Student: Which surface of the bacterial toxin RelE does this nanobody cover?

Tutor: A largely hydrophobic patch formed by a C-terminal helix, nearby strands and the N-terminal segment. All structures and outcomes here are computed, and none has been checked by experiment.

Student: The target is: MQTIVELPEYIQRASRLLSEPEKKGIINYLASHPQSGAIMQGTGGIRKFRWASGNKGKSGGVRVIYYYYNKLIPLFLLTVFGKNEKDNLSKSERNELAKFANLLSKNYGEPDV

The starting binder is: QVQLQESGGGLVQPGGSLRLSCAASGFTSSIILMRWYRQAPGEEREFVAFIVVPADFTNYADSVKGRFTISRDNGKNTLYLQMNSLKPEDTAVYFCVAMTSGFRDSWGQGTQVTVSS

Backbone model:
């Protein structure tokens, strides 16, 4: 079972974008499938995956941004945004996330690929 | 915005200890990660340690592992670095750095640590 840590931005945004069952569903899914999200280019392992929220389909679901390295460190839920709110992270944001990923992974063995 | 103020630097003999503090103010609820970096004269800034705010997950540079401890006061957004068994090579300006929810870094002004006989 993968340990999951929710960062403050994820908590704040998820409270506005997702119901409690949907939040639990995301956590349960990622705990079982931590590598399911696509790695974001240039971030050193930050992943993005799409979550379709029930019948919110008229405006789309959400995109969950998280970091998974291996089972030795927690999976970090970094942020979440609505499909219409933001399509992707900027290059500047991705560069900062790459620094974050590198710091987290130091001395915790090899990444799970 | 987040503002950071370091304190606790000074002159210490080899083998001694110091505790650095970093007080965060402003939009501190947006902080997701806090770090210590250091810079010796003529060198590039070097990572020392980090702490992820909500879980207190920590990591250290190899050069300080076992000697330095990063921690925070959960109620006050104050970051600490306990430095034990100090060596001359630990001499540097130490910077507190906070990453906020926009994934932007805010840097403190730094505090000097000098390890010398």
């Amino acid at each position: 079972m993968q340990t999951i840590v929710e960062l403050p931005e994820y908590i704040q945004r998820a409270s506005r974008l997702l119901s409690e069952p949907e939040k639990k569903g995301i956590i349960n899914y990622l705990a079982s499938h931590p590598q399911s999200g696509a790695i974001m280019q240039g971030t050193g392992g930050i992943r993005k995956f799409r979550w379709a929220s029930g019948n919110k389909g008229k405006s789309g679901g959400v995109r969950v941004i998280y970091y998974y390295y291996n089972k030795l460190i927690p999976l970090f839920l970094l942020t979440v945004f609505g499909k219409n709110e933001k399509d992707n992270l900027s290059k500047s944001e991705r560069n900062e996330l790459a620094k974050f990923a590198n710091l987290l992974s130091k001395n915790y063995g090899e990444p799970d690929v | 915005q987040v503002q950071l103020q370091e304190s606790g630097g000074g002159l210490v003999q080899p083998g001694g200890s110091l505790r650095l503090s970093c007080a965060a103010s402003g939009f501190t609820s947006s902080i997701i990660l806090m770090r210590w970096y250091r810079q010796a004269p003529g060198e590039e800034r070097e990572f020392v340690a980090f702490i992820v705010v909500p879980a207190d997950f920590t990591n250290y540079a190899d050069s300080v592992k076992g000697r330095f401890t990063i921690s925070r006061d959960n109620g006050k957004n104050t970051l600490y670095l306990q430095m034990n068994s100090l060596k001359p090579e630990d001499t540097a300006v130490y910077f507190c750095v906070a990453m906020t929810s926009g994934f932007r870094d805010s840097w403190g002004q730094g505090t000097q640590v000098t390890v010398s006989s």

Numbering is sequential along each chain, not an antibody scheme. Mutations are always in the binder, and the residues they touch are the target's.

V52 in CDR2 rests against F76. Would V52→N help or hurt the predicted interaction?

Tutor: Hurt. No reliable pose emerges. A polar amide probably suits this greasy spot poorly.

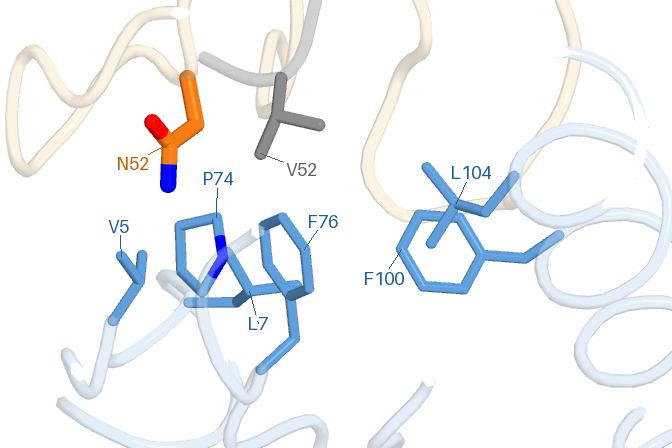
V52→N near the target's F76, F100 and L104, with the old side chain gray, the new one orange and target residues blue. Dashes in these pictures mark polar contacts in a single prediction; the text counts only contacts that most of the models share.

Student: F50 in CDR2 lies against L103 and L104. Is F50→R predicted to be affinity-enhancing, affinity-reducing or neutral?

Tutor: Affinity-reducing. The binder finds no dependable placement, perhaps because leucines cannot compensate a buried charge.

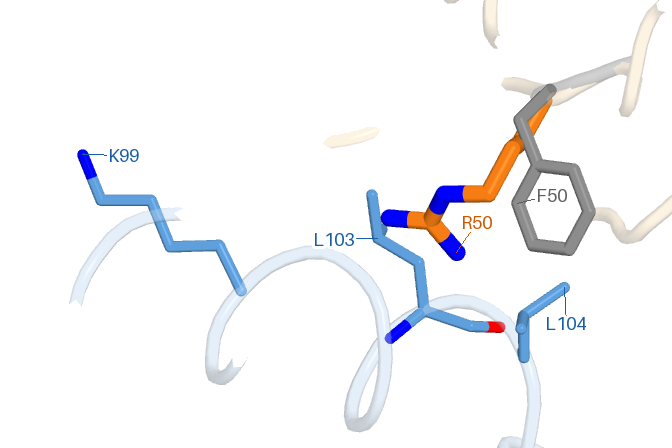
F50→R beside the target's L103 and L104.

Student: I32 in CDR1 touches L7 and P8, while F57 in CDR2 contacts I73, P74, F76, L104 and Y108. Does I32→V + F57→G push predicted affinity up or down?

Tutor: Down, and the pose becomes uncertain. Losing such a well-connected ring is the likelier cause, but neither mutation is isolated.

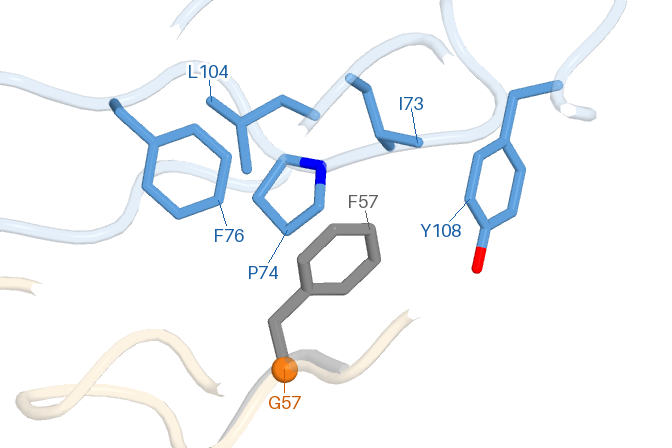
F57→G among the target's I73, P74, F76, L104 and Y108.

Student: R35 in CDR1 leans on L103. How does R35→S compare with the incumbent, our best design so far?

Tutor: It matches it closely in predicted affinity. Serine makes no stable contact, and binder I32 loses L7, so the arginine seems dispensable. We keep the starting design.

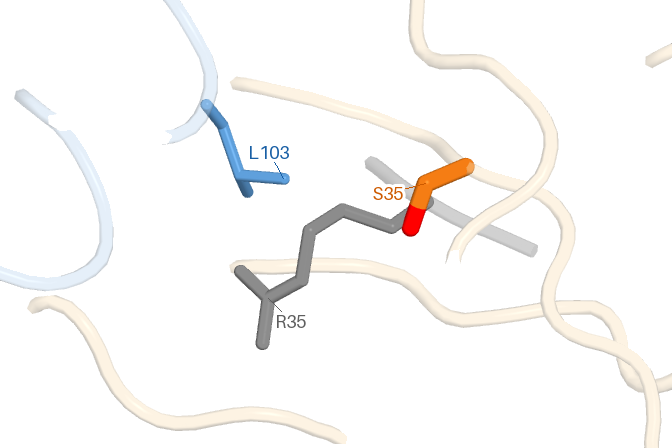
R35→S beside the target's L103.

Student: G102 in CDR3 grazes E9 and E93. Does G102→F enhance predicted binding?

Tutor: No, it is about the same. The ring finds no lasting partner, which may be why it adds nothing, and binder F103 loses L78.

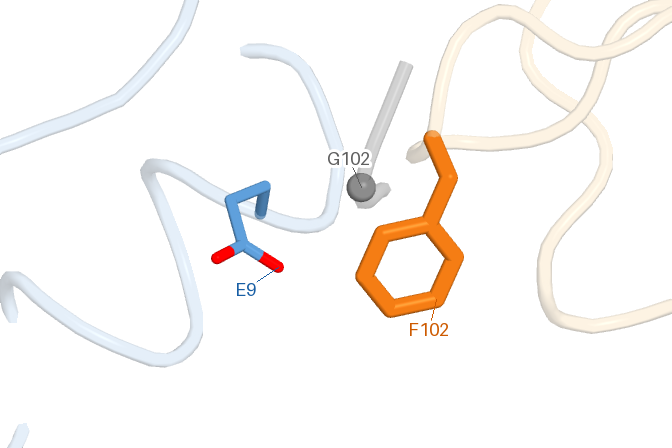
G102→F near the target's E9.

Student: N59 in CDR2 hydrogen-bonds to the K106 backbone. True or false: N59→W is predicted to outperform the incumbent.

Tutor: False, it underperforms, with no convincing pose. Tryptophan probably cannot reproduce the small amide's fit against the backbone.

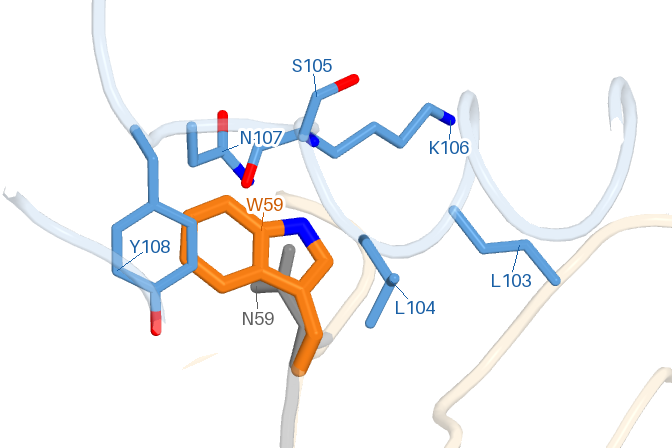
N59→W beside the target's L103 through Y108.

Student: V52 sits on F76, and R104 in CDR3 only brushes S92. Would V52→W + R104→I help or hurt?

Tutor: Hurt badly, by prediction, leaving no reliable pose. Tryptophan may overcrowd the valine's site, though the second mutation could contribute.

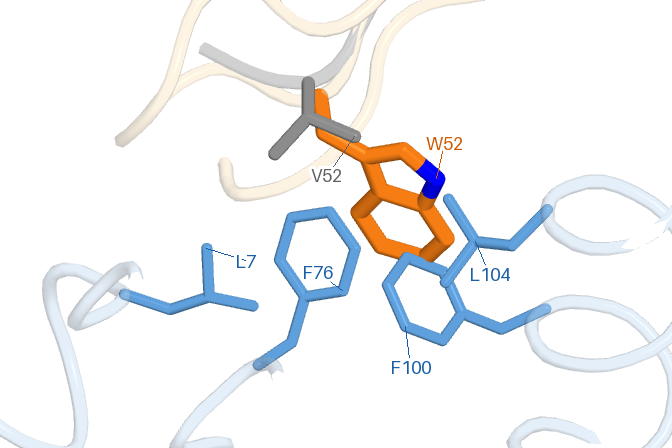
V52→W among the target's L7, F76, F100 and L104.

Student: F50 contacts L103 and L104, and G102 skims E9 and E93. How would you classify F50→M + G102→Q?

Tutor: Affinity-enhancing in the prediction, so it becomes the incumbent. M50 keeps both leucines, while Q102 has no steady partner. Binder S30 gains P8, and the backbone of binder T58 bonds to Y108. Binder F103 trades L78 for F100, and binder I32 loses L7. Flexible methionine may settle better against the helix, but the credit belongs to the pair.

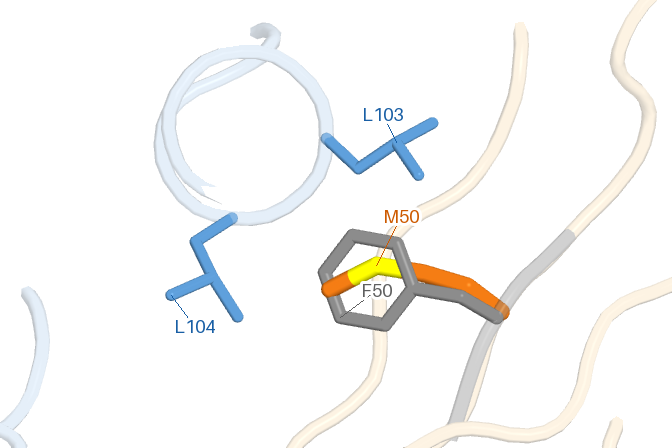
F50→M against the target's L103 and L104.

Student: T58 in CDR2 now has that backbone hydrogen bond to Y108. Does T58→I move predicted affinity up or down?

Tutor: Neither direction, it seems. Isoleucine only grazes Y108, which suggests the bond matters little. T58 stays.

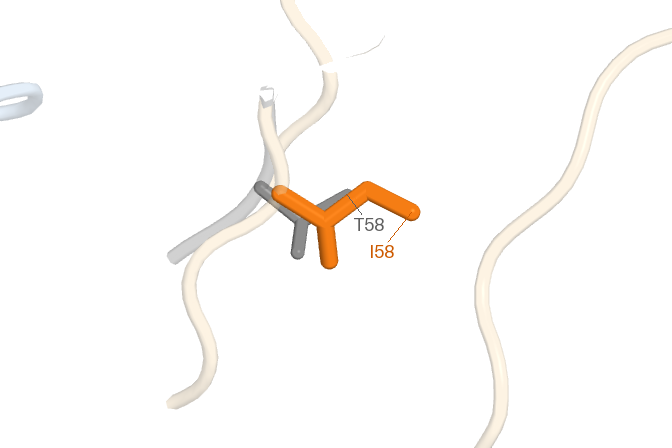
T58→I, with no target residue close enough to draw.

Student: L33 in CDR1 rests on F100. How does L33→D compare with the incumbent?

Tutor: It is predicted to outperform it, and is carried forward. D33 still touches F100, binder M50 and V52 now reach that ring too, and binder N59 gains a bond to the L104 backbone. Binder S30 loses P8, and the backbones of binder T58 and Y60 lose their bonds to Y108 and N107. Aspartate is an odd partner for phenylalanine; perhaps the shorter side chain lets its neighbors close in.

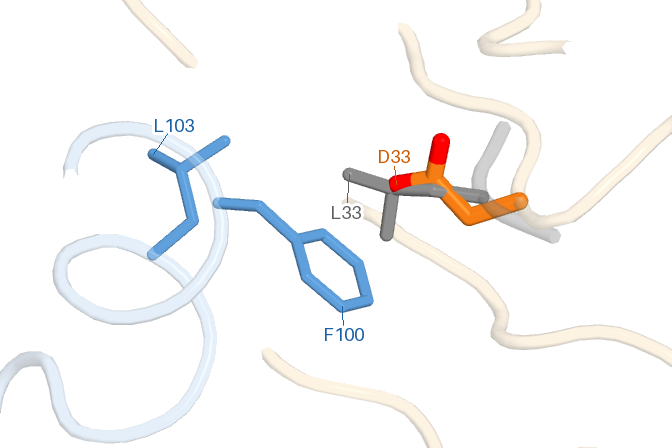
L33→D beside the target's F100 and L103.

Student: D105 in CDR3 sits close to E96, another negative charge. Does D105→N enhance predicted binding?

Tutor: Yes, and it is the new incumbent. N105 hydrogen-bonds to E96, so a likely repulsion becomes an attraction with almost no change in size.

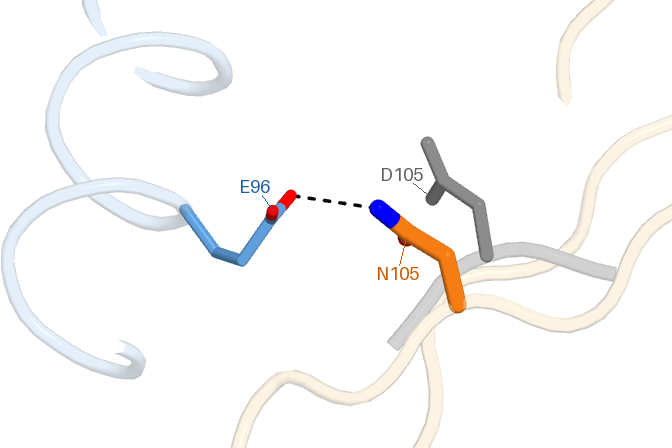
D105→N beside the target's E96.

Student: S101 in CDR3 now makes only faint contact with E9. True or false: S101→I is predicted to beat the incumbent.

Tutor: False, it falls far behind and lacks a credible pose. So light a contact hardly explains that, though a branched hydrophobe may crowd this polar edge.

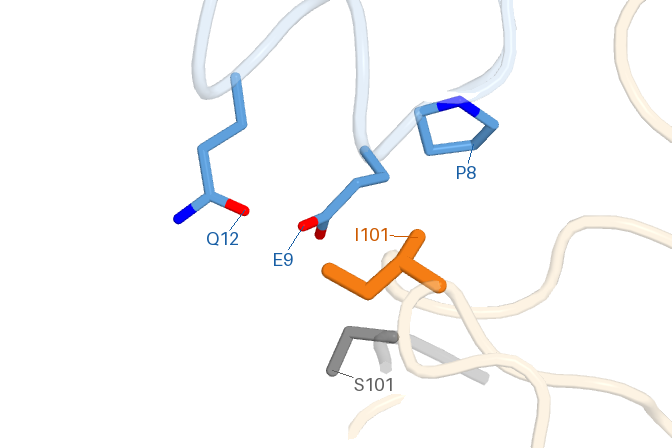
S101→I near the target's P8, E9 and Q12.

Student: V52 now rests on F100, and F57 still spans I73, P74, F76, L104 and Y108. Would V52→A + F57→M help or hurt?

Tutor: Hurt a great deal, the prediction says. Methionine keeps the ring's partners, but alanine scarcely reaches F100 and L104. Binder A55 shifts from V5 to F76, and binder D62 loses its bond to N107, while binder S30 and P54 gain P8 and L7. The hydrophobic center is probably underfilled, though either mutation could be responsible.

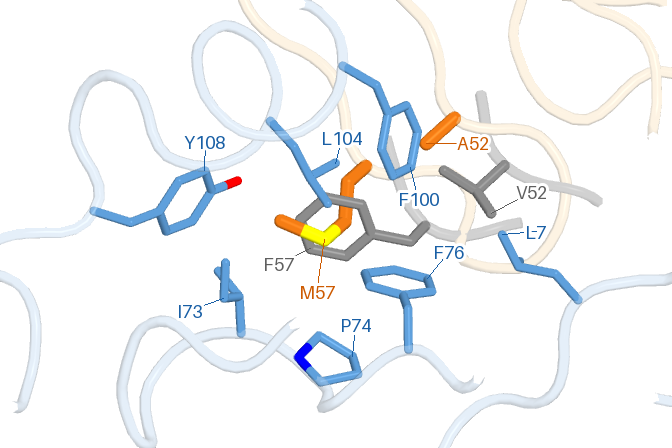
V52→A + F57→M near the target's F76, F100, L104 and Y108.

Student: P54 in CDR2 lies against P8. How would you classify P54→S?

Tutor: Predicted to be neutral, so proline stays. Serine keeps P8 and bonds to the E6 backbone, and binder F103 gains E9. Those gains may merely offset the loss of proline's rigidity.

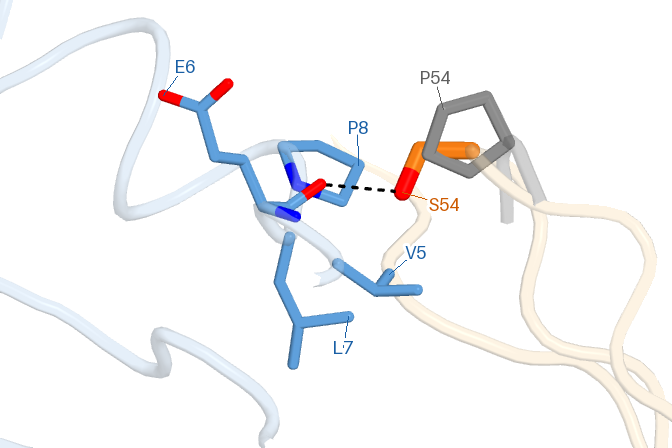
P54→S beside the target's E6 and P8.

Student: S29 in CDR1 just brushes P8. Does S29→G send predicted affinity up or down?

Tutor: Neither, and it is not kept. Glycine holds no contact, although binder N59 picks up Y108. This position appears peripheral.

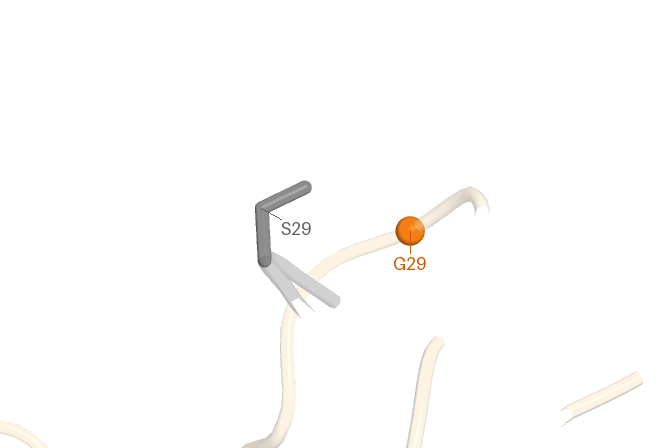
S29→G, with no target residue close enough to draw.

Student: R35 still leans on L103. How does R35→F compare with the incumbent?

Tutor: It falls far short in predicted affinity, with no trustworthy pose. Serine was tolerated in the starting design, so the trouble is probably the rigid ring's bulk more than the loss of arginine.

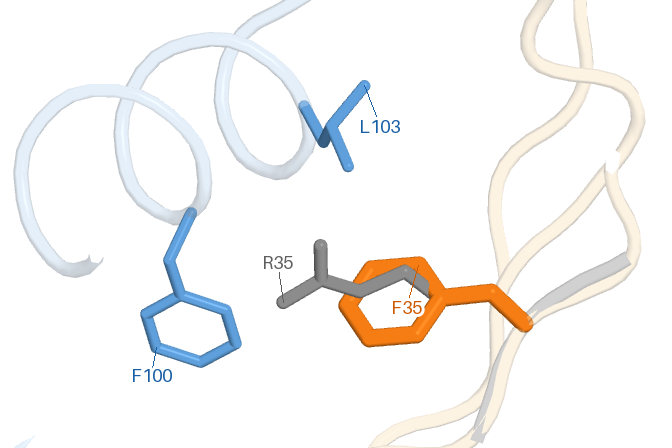
R35→F near the target's F100 and L103.

Student: N59 now hydrogen-bonds to the backbone of L103, L104 and K106. Does N59→I enhance predicted binding?

Tutor: No, it reduces it. Isoleucine settles against L104 and Y108, and binder P54 gains L7, but the hydrogen bonds are gone. Together with the tryptophan mutant, this suggests that the end of the helix needs a polar partner.

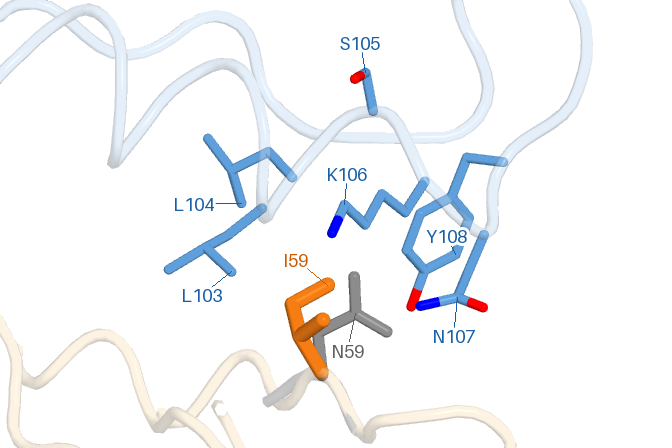
N59→I beside the target's L103 through Y108.

Student: Which design is best overall?

Tutor: The one carrying L33→D + F50→M + G102→Q + D105→N. It is predicted to bind far better than the start, with a confidently modelled interface.

Its sequence is: QVQLQESGGGLVQPGGSLRLSCAASGFTSSIIDMRWYRQAPGEEREFVAMIVVPADFTNYADSVKGRFTISRDNGKNTLYLQMNSLKPEDTAVYFCVAMTSQFRNSWGQGTQVTVSS

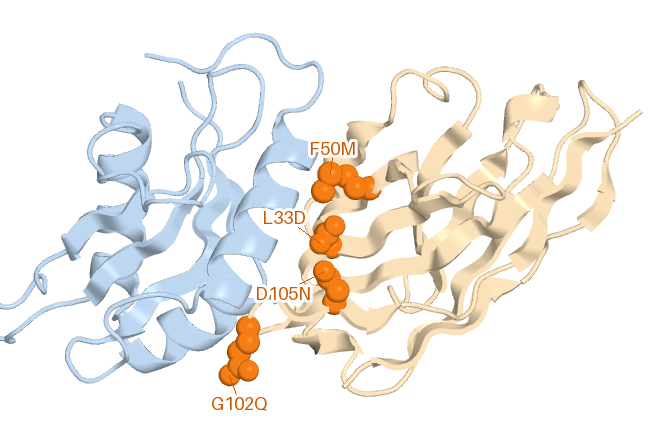
The final complex, with the target pale blue, the binder pale orange and the side chains that differ from the start as orange spheres.

Student: What does this target want from a binder?

Tutor: The predictions favor snug hydrophobic cover for the target's F100, L103 and L104, supplied by binder M50 and V52 with help from M99 and F47. Binder F57 spreads a broad ring across the target's F76 and Y108 region, and binder F103 covers L97. Both mutants that replace F57 fare worse, though each has a second mutation.

Around that center, they favor asparagine at binder 59 for the target's backbone, a neutral amide at binder 105 facing E96, and aspartate over leucine at binder 33. Binder positions 29, 54, 58 and 102 look more forgiving.

In the binder, they argue against arginine at 50, a polar residue at 52 and probably any large size change there, hydrophobic replacements at 59, phenylalanine at 35, isoleucine at 101 and a negative charge at 105.